The target was cytochrome c4 from Methylococcaceae.

Target sequence: MHLLRQAFTFSLLLTCFLAVQGSANELSAVEKKAATCFVCHGDKGKSSDPQWPSLAAQQSVYIVNQLNAFKSGNRINPVMQAQTGNLTAEDINNYGAYFAVQQAAKAGGDPALVQQGKSKATVCLGCHGSSGEGNGEFPRLAGQHPVYLAQQLTNFKNGARKNGAMQAISGNLSEEDIKALTAYFGSL

Starting minibinder: MTPKEKLAKKMVDEFEAKLKQFGLSEAEFQQLLRIARNATKLVNDFPDVSDEDIEANRAAFRALGREMGHPEAGEALADFLLEYRAAN

This is the structural model for those sequences.
């Protein structure tokens, strides 16, 4: 009884160790393939360019949906369309999974605008999470570059980027509101 | 500095001088220079990156130059990636 119980627990621990090791090896192989994304989006998806988003800690489903949208032309960006044109469905799924588990970036935001942005952000947090961390199809906003976020809100507002919910939300935002909201989210 | 880091600095400095000739805005100039530095890190840190993935980056750099209204800068950046890779 005691020896069988110890052998059973040893086997379970070994199985867990092998599964963890296998997952780490797959992430390393995916990182090698994802490395061309780092040229623009920064090391492990932590962007240092305010015009381009951090991908680190982004929702996997959101990344997959956006890469498919760039590839199909449903989201217009000639640079990303050039980058995504030859990606397979497997590549896209692997990139979503890879970036989702990276450590979140923190772009920061203008401290003079953060409190004003916080007071306006309540409507955003219902979908994007109480800390702006995102959920599934709703992207992380926390720690994202304010310049990038402002450009996206503007694109939703003017219809250059299509999404019914985001167009409805952004349609009511002034330029001052956009600056304040994006400063708040960048600061998280 | 390692030999690869010295090569990267030398070739990035030469590319920087070339970029100054294209009449870029300060923001555009800094963006392309940052990409050039990151491209050297790609090649140094991931020497087994595929030709297809390198060509996807080069296509993206050309598209970026067109979007900036400076296609010659995008072509120069795409060429820089190949030149740096060949020098390693």
């Amino acid at each position: 009884m005691h020896l069988l119980r110890q052998a059973f627990t040893f086997s379970l621990l070994l199985t867990c160790f092998l599964a963890v090791q296998g997952s780490a090896n797959e992430l390393s192989a995916v990182e090698k393939k994802a490395a061309t994304c780092f040229v623009c989006h920064g090391d492990k998806g932590k962007s240092s360019d305010p015009q381009w988003p951090s991908l680190a800690a982004q929702q996997s489903v959101y990344i997959v949906n956006q890469l498919n949208a760039f590839k199909s032309g449903n989201r217009i960006n000639p640079v990303m369309q050039a980058q995504t044109g030859n990606l397979t469905a497997e590549d896209i799924n692997n990139y979503g999974a890879y970036f989702a588990v990276q450590q979140a970036a923190k772009a920061g935001g203008d401290p003079a605008l953060v409190q004003q942005g916080k007071s306006k952000a309540t409507v955003c947090l219902g979908c994007h999470g109480s800390s702006g961390e995102g959920n599934g199809e709703f992207p992380r906003l926390a720690g994202q570059h304010p310049v990038y976020l402002a450009q996206q809100l503007t694109n939703f507002k003017n219809g250059a980027r299509k999404n019914g919910a985001m167009q409805a939300i952004s349609g009511n935002l002034s330029e001052e509101d956009i600056k304040a909201l994006t400063a708040y989210f960048g600061s998280l | 500095m390692t030999p690869k880091e010295k090569l990267a600095k030398k070739m990035v400095d030469e590319f920087e001088a070339k970029l100054k000739q294209f009449g870029l805005s300060e923001a555009e100039f800094q963006q392309l220079l940052r990409i050039a530095r990151n491209a050297t890190k790609l090649v140094n840190d991931f020497p087994d990156v595929s030709d297809e993935d390198i060509e996807a980056n080069r296509a993206a750099f050309r598209a970026l130059g067109r979007e900036m209204g400076h296609p010659e800068a995008g072509e120069a950046l795409a060429d820089f990636l190949l030149e740096y890779r060949a020098a390693n």

Nothing was measured in the laboratory; all structures and effects on binding are a model's predictions.

The first design combined A56→I and E67→R in the binder's helix 3, and came out far behind the starting parent in the prediction. A56 had grazed target A82 and Q83, while E67 had rested on target P78. The new design could not be placed reliably on the target, so neither replacement could be singled out.

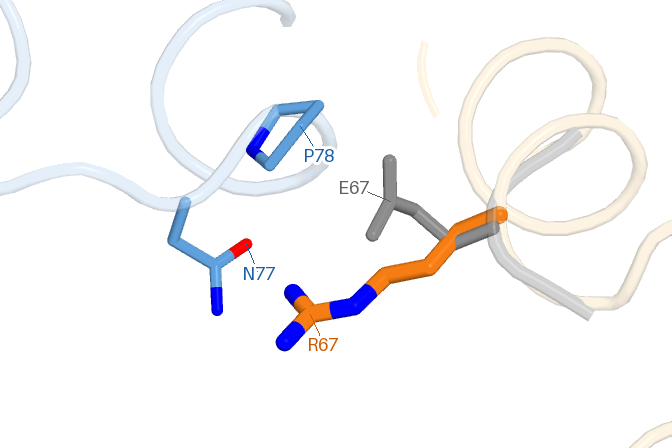
E67→R near target N77 and P78, with the old side chain in gray, the new one in orange and target residues in blue. Here and below, any dashes link polar atoms that lie close in one sampled model; only those that persist from model to model count as bonds in the text.

F61→W, also in helix 3, gave a much poorer predicted binder. The parent's phenylalanine lay against target V39, whereas tryptophan yielded no dependable complex. The larger ring probably did not fit there.

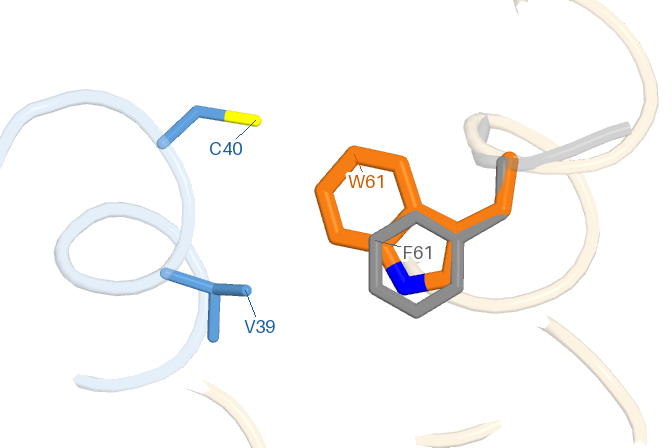
F61→W beside target V39 and C40.

With D53→L and A56→S in helix 3, the design came out ahead in the prediction and became the parent. Leucine gave up the aspartate's salt bridge to target K33, packing instead against that lysine while keeping contact with target T36. Serine formed a hydrogen bond to target Q83, and binder N57 lost its own. Either nonpolar contact with the lysine's long side chain or the added hydroxyl may have helped.

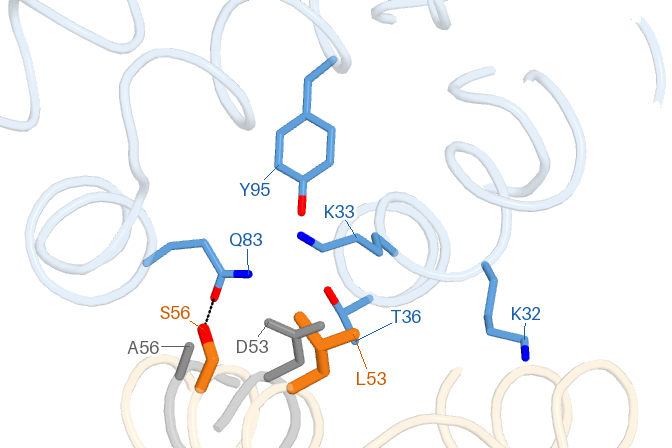
D53→L and A56→S with target K32, K33, T36, Q83 and Y95.

Combining K41→Y in helix 2, F46→W in the following loop and S56→T produced a poorer predicted binder. Y41 lost the lysine's contact with target D43. W46 still met target E31, K32 and A35, but no longer F38. T56 touched target Q83 without the serine's hydrogen bond, and binder L53 slipped off target T36. Any of these losses could have mattered.

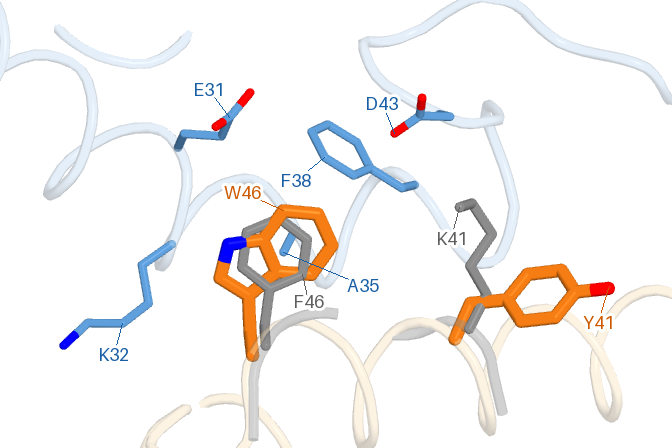
F46→W and K41→Y with target E31, K32, A35, F38 and D43.

A design carrying I35→F in helix 2 with A60→W and E67→V in helix 3 fell far behind in the prediction. In the parent, I35 met target W52, E67 met target P78, and A60 lay just within reach of target V79, A82 and Q83. Tryptophan may have crowded that last patch, but there was no trustworthy bound structure to confirm it.

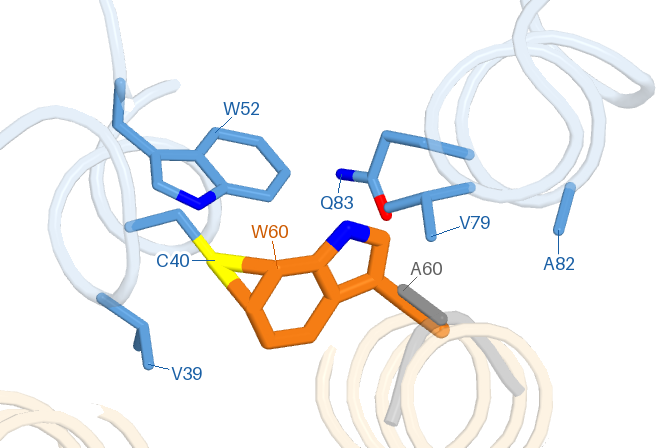
A60→W among target V39, C40, W52, V79, A82 and Q83.

A60→S alone made a better predicted binder and was carried forward. Where alanine had made only glancing contact, serine hydrogen-bonded to target Q83. Binder N57 regained its bond to that glutamine, while binder S56 lost its bond and L53 left target T36. A small hydroxyl side chain apparently suited the spot, reaching the glutamine's amide with little added bulk.

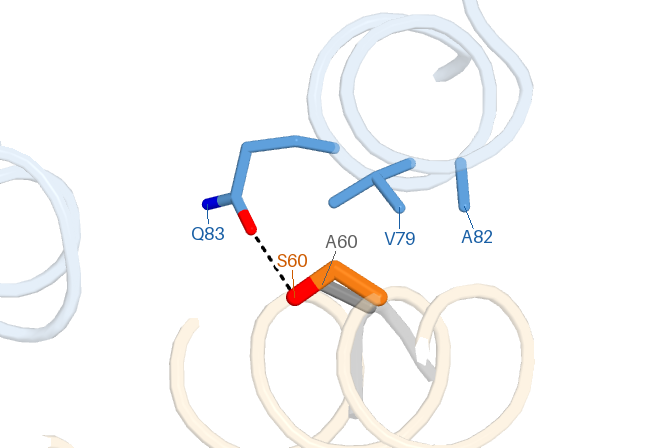
A60→S beside target V79, A82 and Q83.

The replacements I35→L, N57→L and E67→M together came out ahead in the prediction, giving a new parent. L35 kept the contact with target W52 and extended to V39 and C40. In helix 3, L57 traded the asparagine's hydrogen bonds, to the target's T36 backbone and Q83, for packing across target T36 and V39. M67 lay on target P78, as glutamate had.

Elsewhere, binder S60 bonded to the backbone of target V79 and binder A63 reached target P78. Binder R34 stopped packing against target S48 and D49, and binder D48 lost its salt bridge to target K32. Broader nonpolar contact plausibly outweighed these losses, though no one replacement could take the credit.

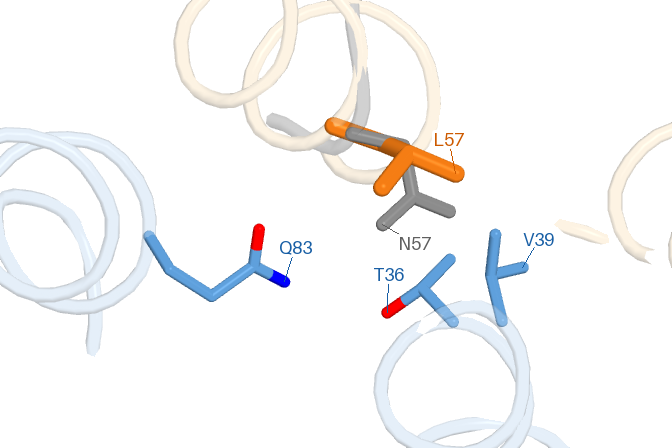
N57→L with target T36, V39 and Q83.

Restoring earlier residues through L35→I and L53→D, along with S56→K, gave a poorer predicted binder. Isoleucine retained target W52 but lost V39 and C40. Aspartate touched target T36 instead of K33, without recovering its salt bridge. Position 56, previously in faint contact, gained a backbone hydrogen bond with target Q83, which seemingly did not compensate for the reduced packing.

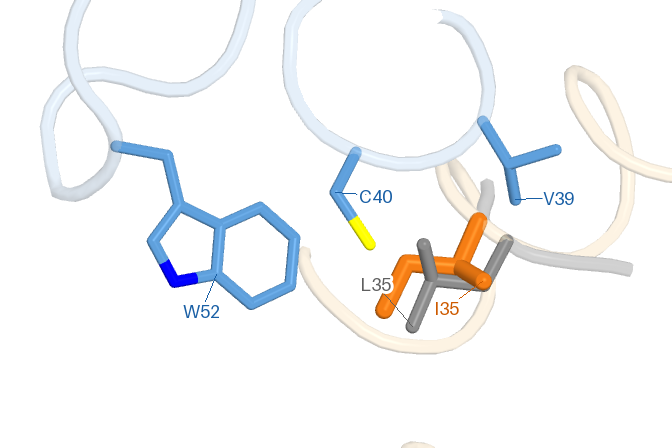
L35→I beside target V39, C40 and W52.

Next came A39→V in the binder's helix 2, with F46→Y and S50→E in the loop; this design was a better predicted binder and became the parent. Tyrosine preserved the ring's contacts with target E31, K32, A35 and F38 and added a hydrogen bond to E31. Binder V39, like alanine, only brushed target V39, and E50 scarcely reached target K33. Binder S60 now packed against target V79 instead of bonding to its backbone. The tyrosine hydroxyl offered the likeliest explanation, but was not tested alone.

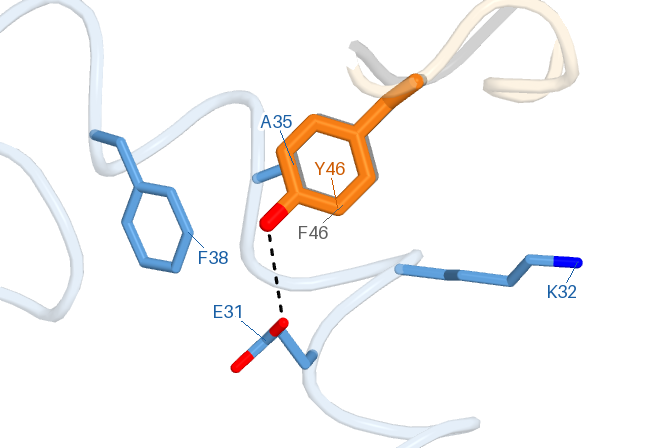
F46→Y with target E31, K32, A35 and F38.

L57→T finished about level with the parent in the prediction, and leucine was retained. Threonine still hydrogen-bonded to target Q83, where leucine had a backbone bond, but lost the packing on target T36 and V39. The contacts did not explain why that loss cost so little.

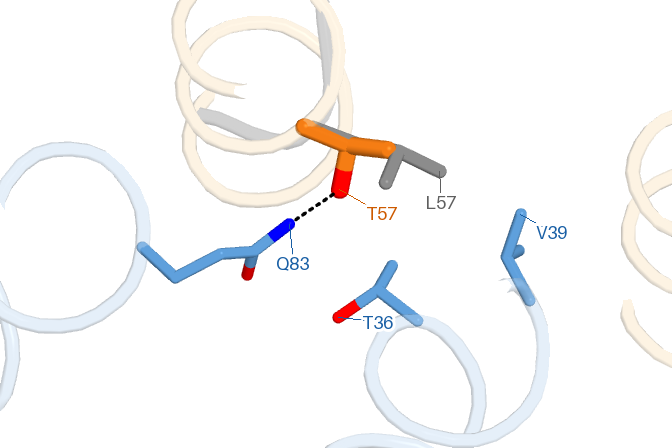
L57→T near target T36, V39 and Q83.

The design with L35→Y, E50→D and L64→A came out behind in the prediction. Y35 kept target V39 and C40 but hydrogen-bonded to W52 instead of packing against it. D50 made no lasting contact. In helix 3, L64 had covered target W52 and V79, whereas alanine hardly reached V79. Binder Q31 also left target W52, although binder R34 regained packing on target D49. Uncovering the tryptophan's broad ring was a plausible cause.

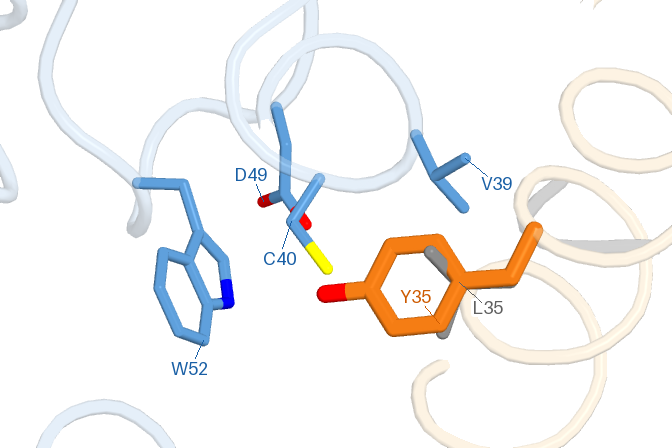
L35→Y with target V39, C40, D49 and W52.

Pairing Y46→D with M67→W made a far poorer predicted binder. Aspartate lost the tyrosine's packing and hydrogen bond, merely skimming target K32, and brought a negative charge near target E31. W67 spread from target P78 onto N77 and V79. Binder L57 lost target T36 and Q83, while binder L53 regained T36. The wider contact at 67 apparently could not offset removal of the ring at 46.

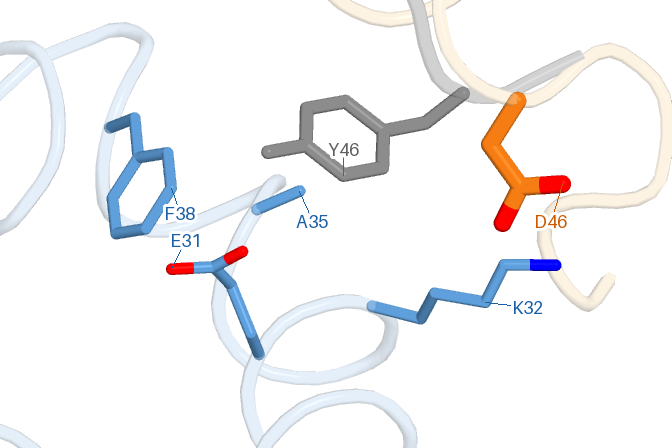
Y46→D beside target E31, K32, A35 and F38.

Q31→F in helix 2, Y46→V and A63→R in helix 3 put the design far behind in the prediction. F31 touched target D49 and W52 but lacked the glutamine's hydrogen bond to D49. Of the tyrosine's partners, valine kept only target K32. R63 bonded to the backbone of target P78 and exchanged target V79 for A82. Binder D48 and S60 recovered polar contacts, but binder L35 lost target W52, and binder L57 lost target T36 and Q83. The missing ring at 46 was again a suspect, though not an isolated one.

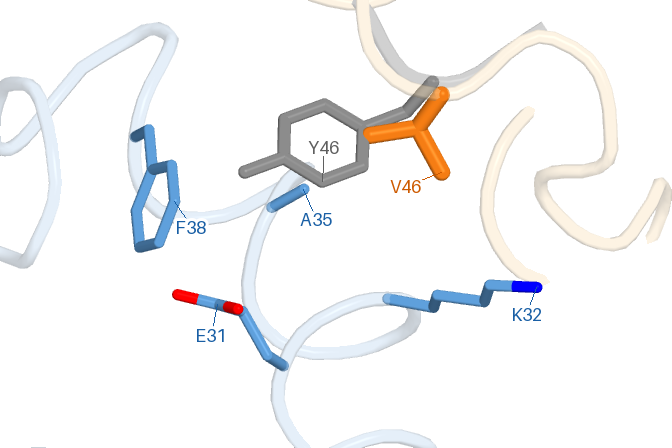
Y46→V with target E31, K32, A35 and F38.

The helix 3 replacements S60→Y, F61→V and M67→Q yielded a much poorer predicted binder. In the parent, S60 lay against target V79 and Q83, F61 against target V39, and M67 against target P78. No convincing complex emerged, so crowding at 60 and lost packing at 61 remained conjectures.

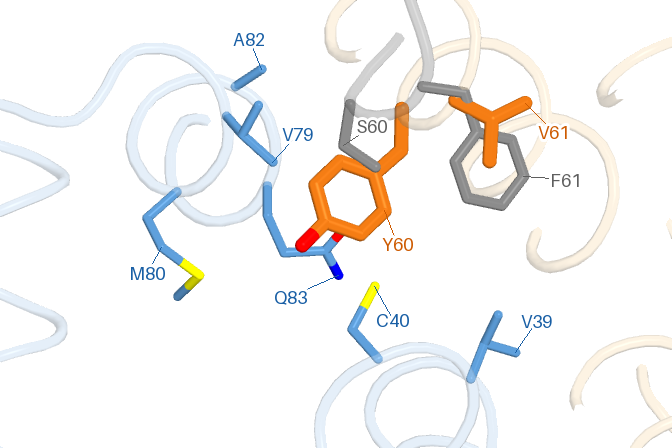
S60→Y and F61→V among target V39, C40, V79, M80, A82 and Q83.

With Q31→I and E52→N, predicted binding was essentially unchanged, and the parent stayed. Isoleucine maintained contact with target W52 but gave up the hydrogen bond to target D49. In helix 3, N52 lost the glutamate's marginal contact with target N86. Neither lost interaction seemed essential.

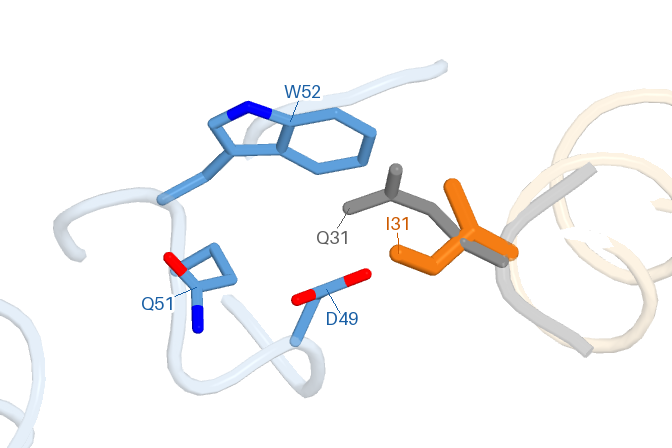
Q31→I near target D49, Q51 and W52.

The best design overall carried I35→L, A39→V, F46→Y, S50→E, D53→L, A56→S, N57→L, A60→S and E67→M. It was a far better predicted binder than the starting design, with a confidently modelled interface.

Final sequence: MTPKEKLAKKMVDEFEAKLKQFGLSEAEFQQLLRLARNVTKLVNDYPDVEDELIESLRASFRALGRMMGHPEAGEALADFLLEYRAAN

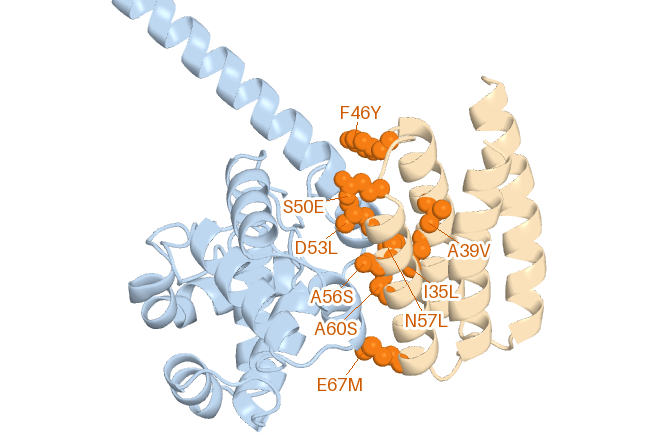
The whole final complex, with the target in pale blue, the binder in pale orange and side chains that differ from the start as orange spheres.

For this target, the predictions favored a largely nonpolar face on helices 2 and 3, supported by selected hydrogen bonds. Binder L35, L42, F61 and L64 together covered the target surface around V39 and W52, while binder N38 bonded to the target's V39 backbone and binder R34 paired with target D49. Loop position 46 favored an aromatic ring over target E31, K32, A35 and F38, with tyrosine able to add a hydrogen bond. Position 60 favored a small serine facing target Q83, the only gain traced to a single replacement. Leucine at 53, serine at 56 and methionine at 67 belonged to favorable combinations, whereas positions 31 and 57 each tolerated a polar or a nonpolar residue.

The predictions argued most directly against tryptophan at 61. Less certainly, because these replacements came in groups, they also disfavored large rings at 35 or 60, residues bigger than serine at 56, a short side chain at 46, and trimming the leucine at 64.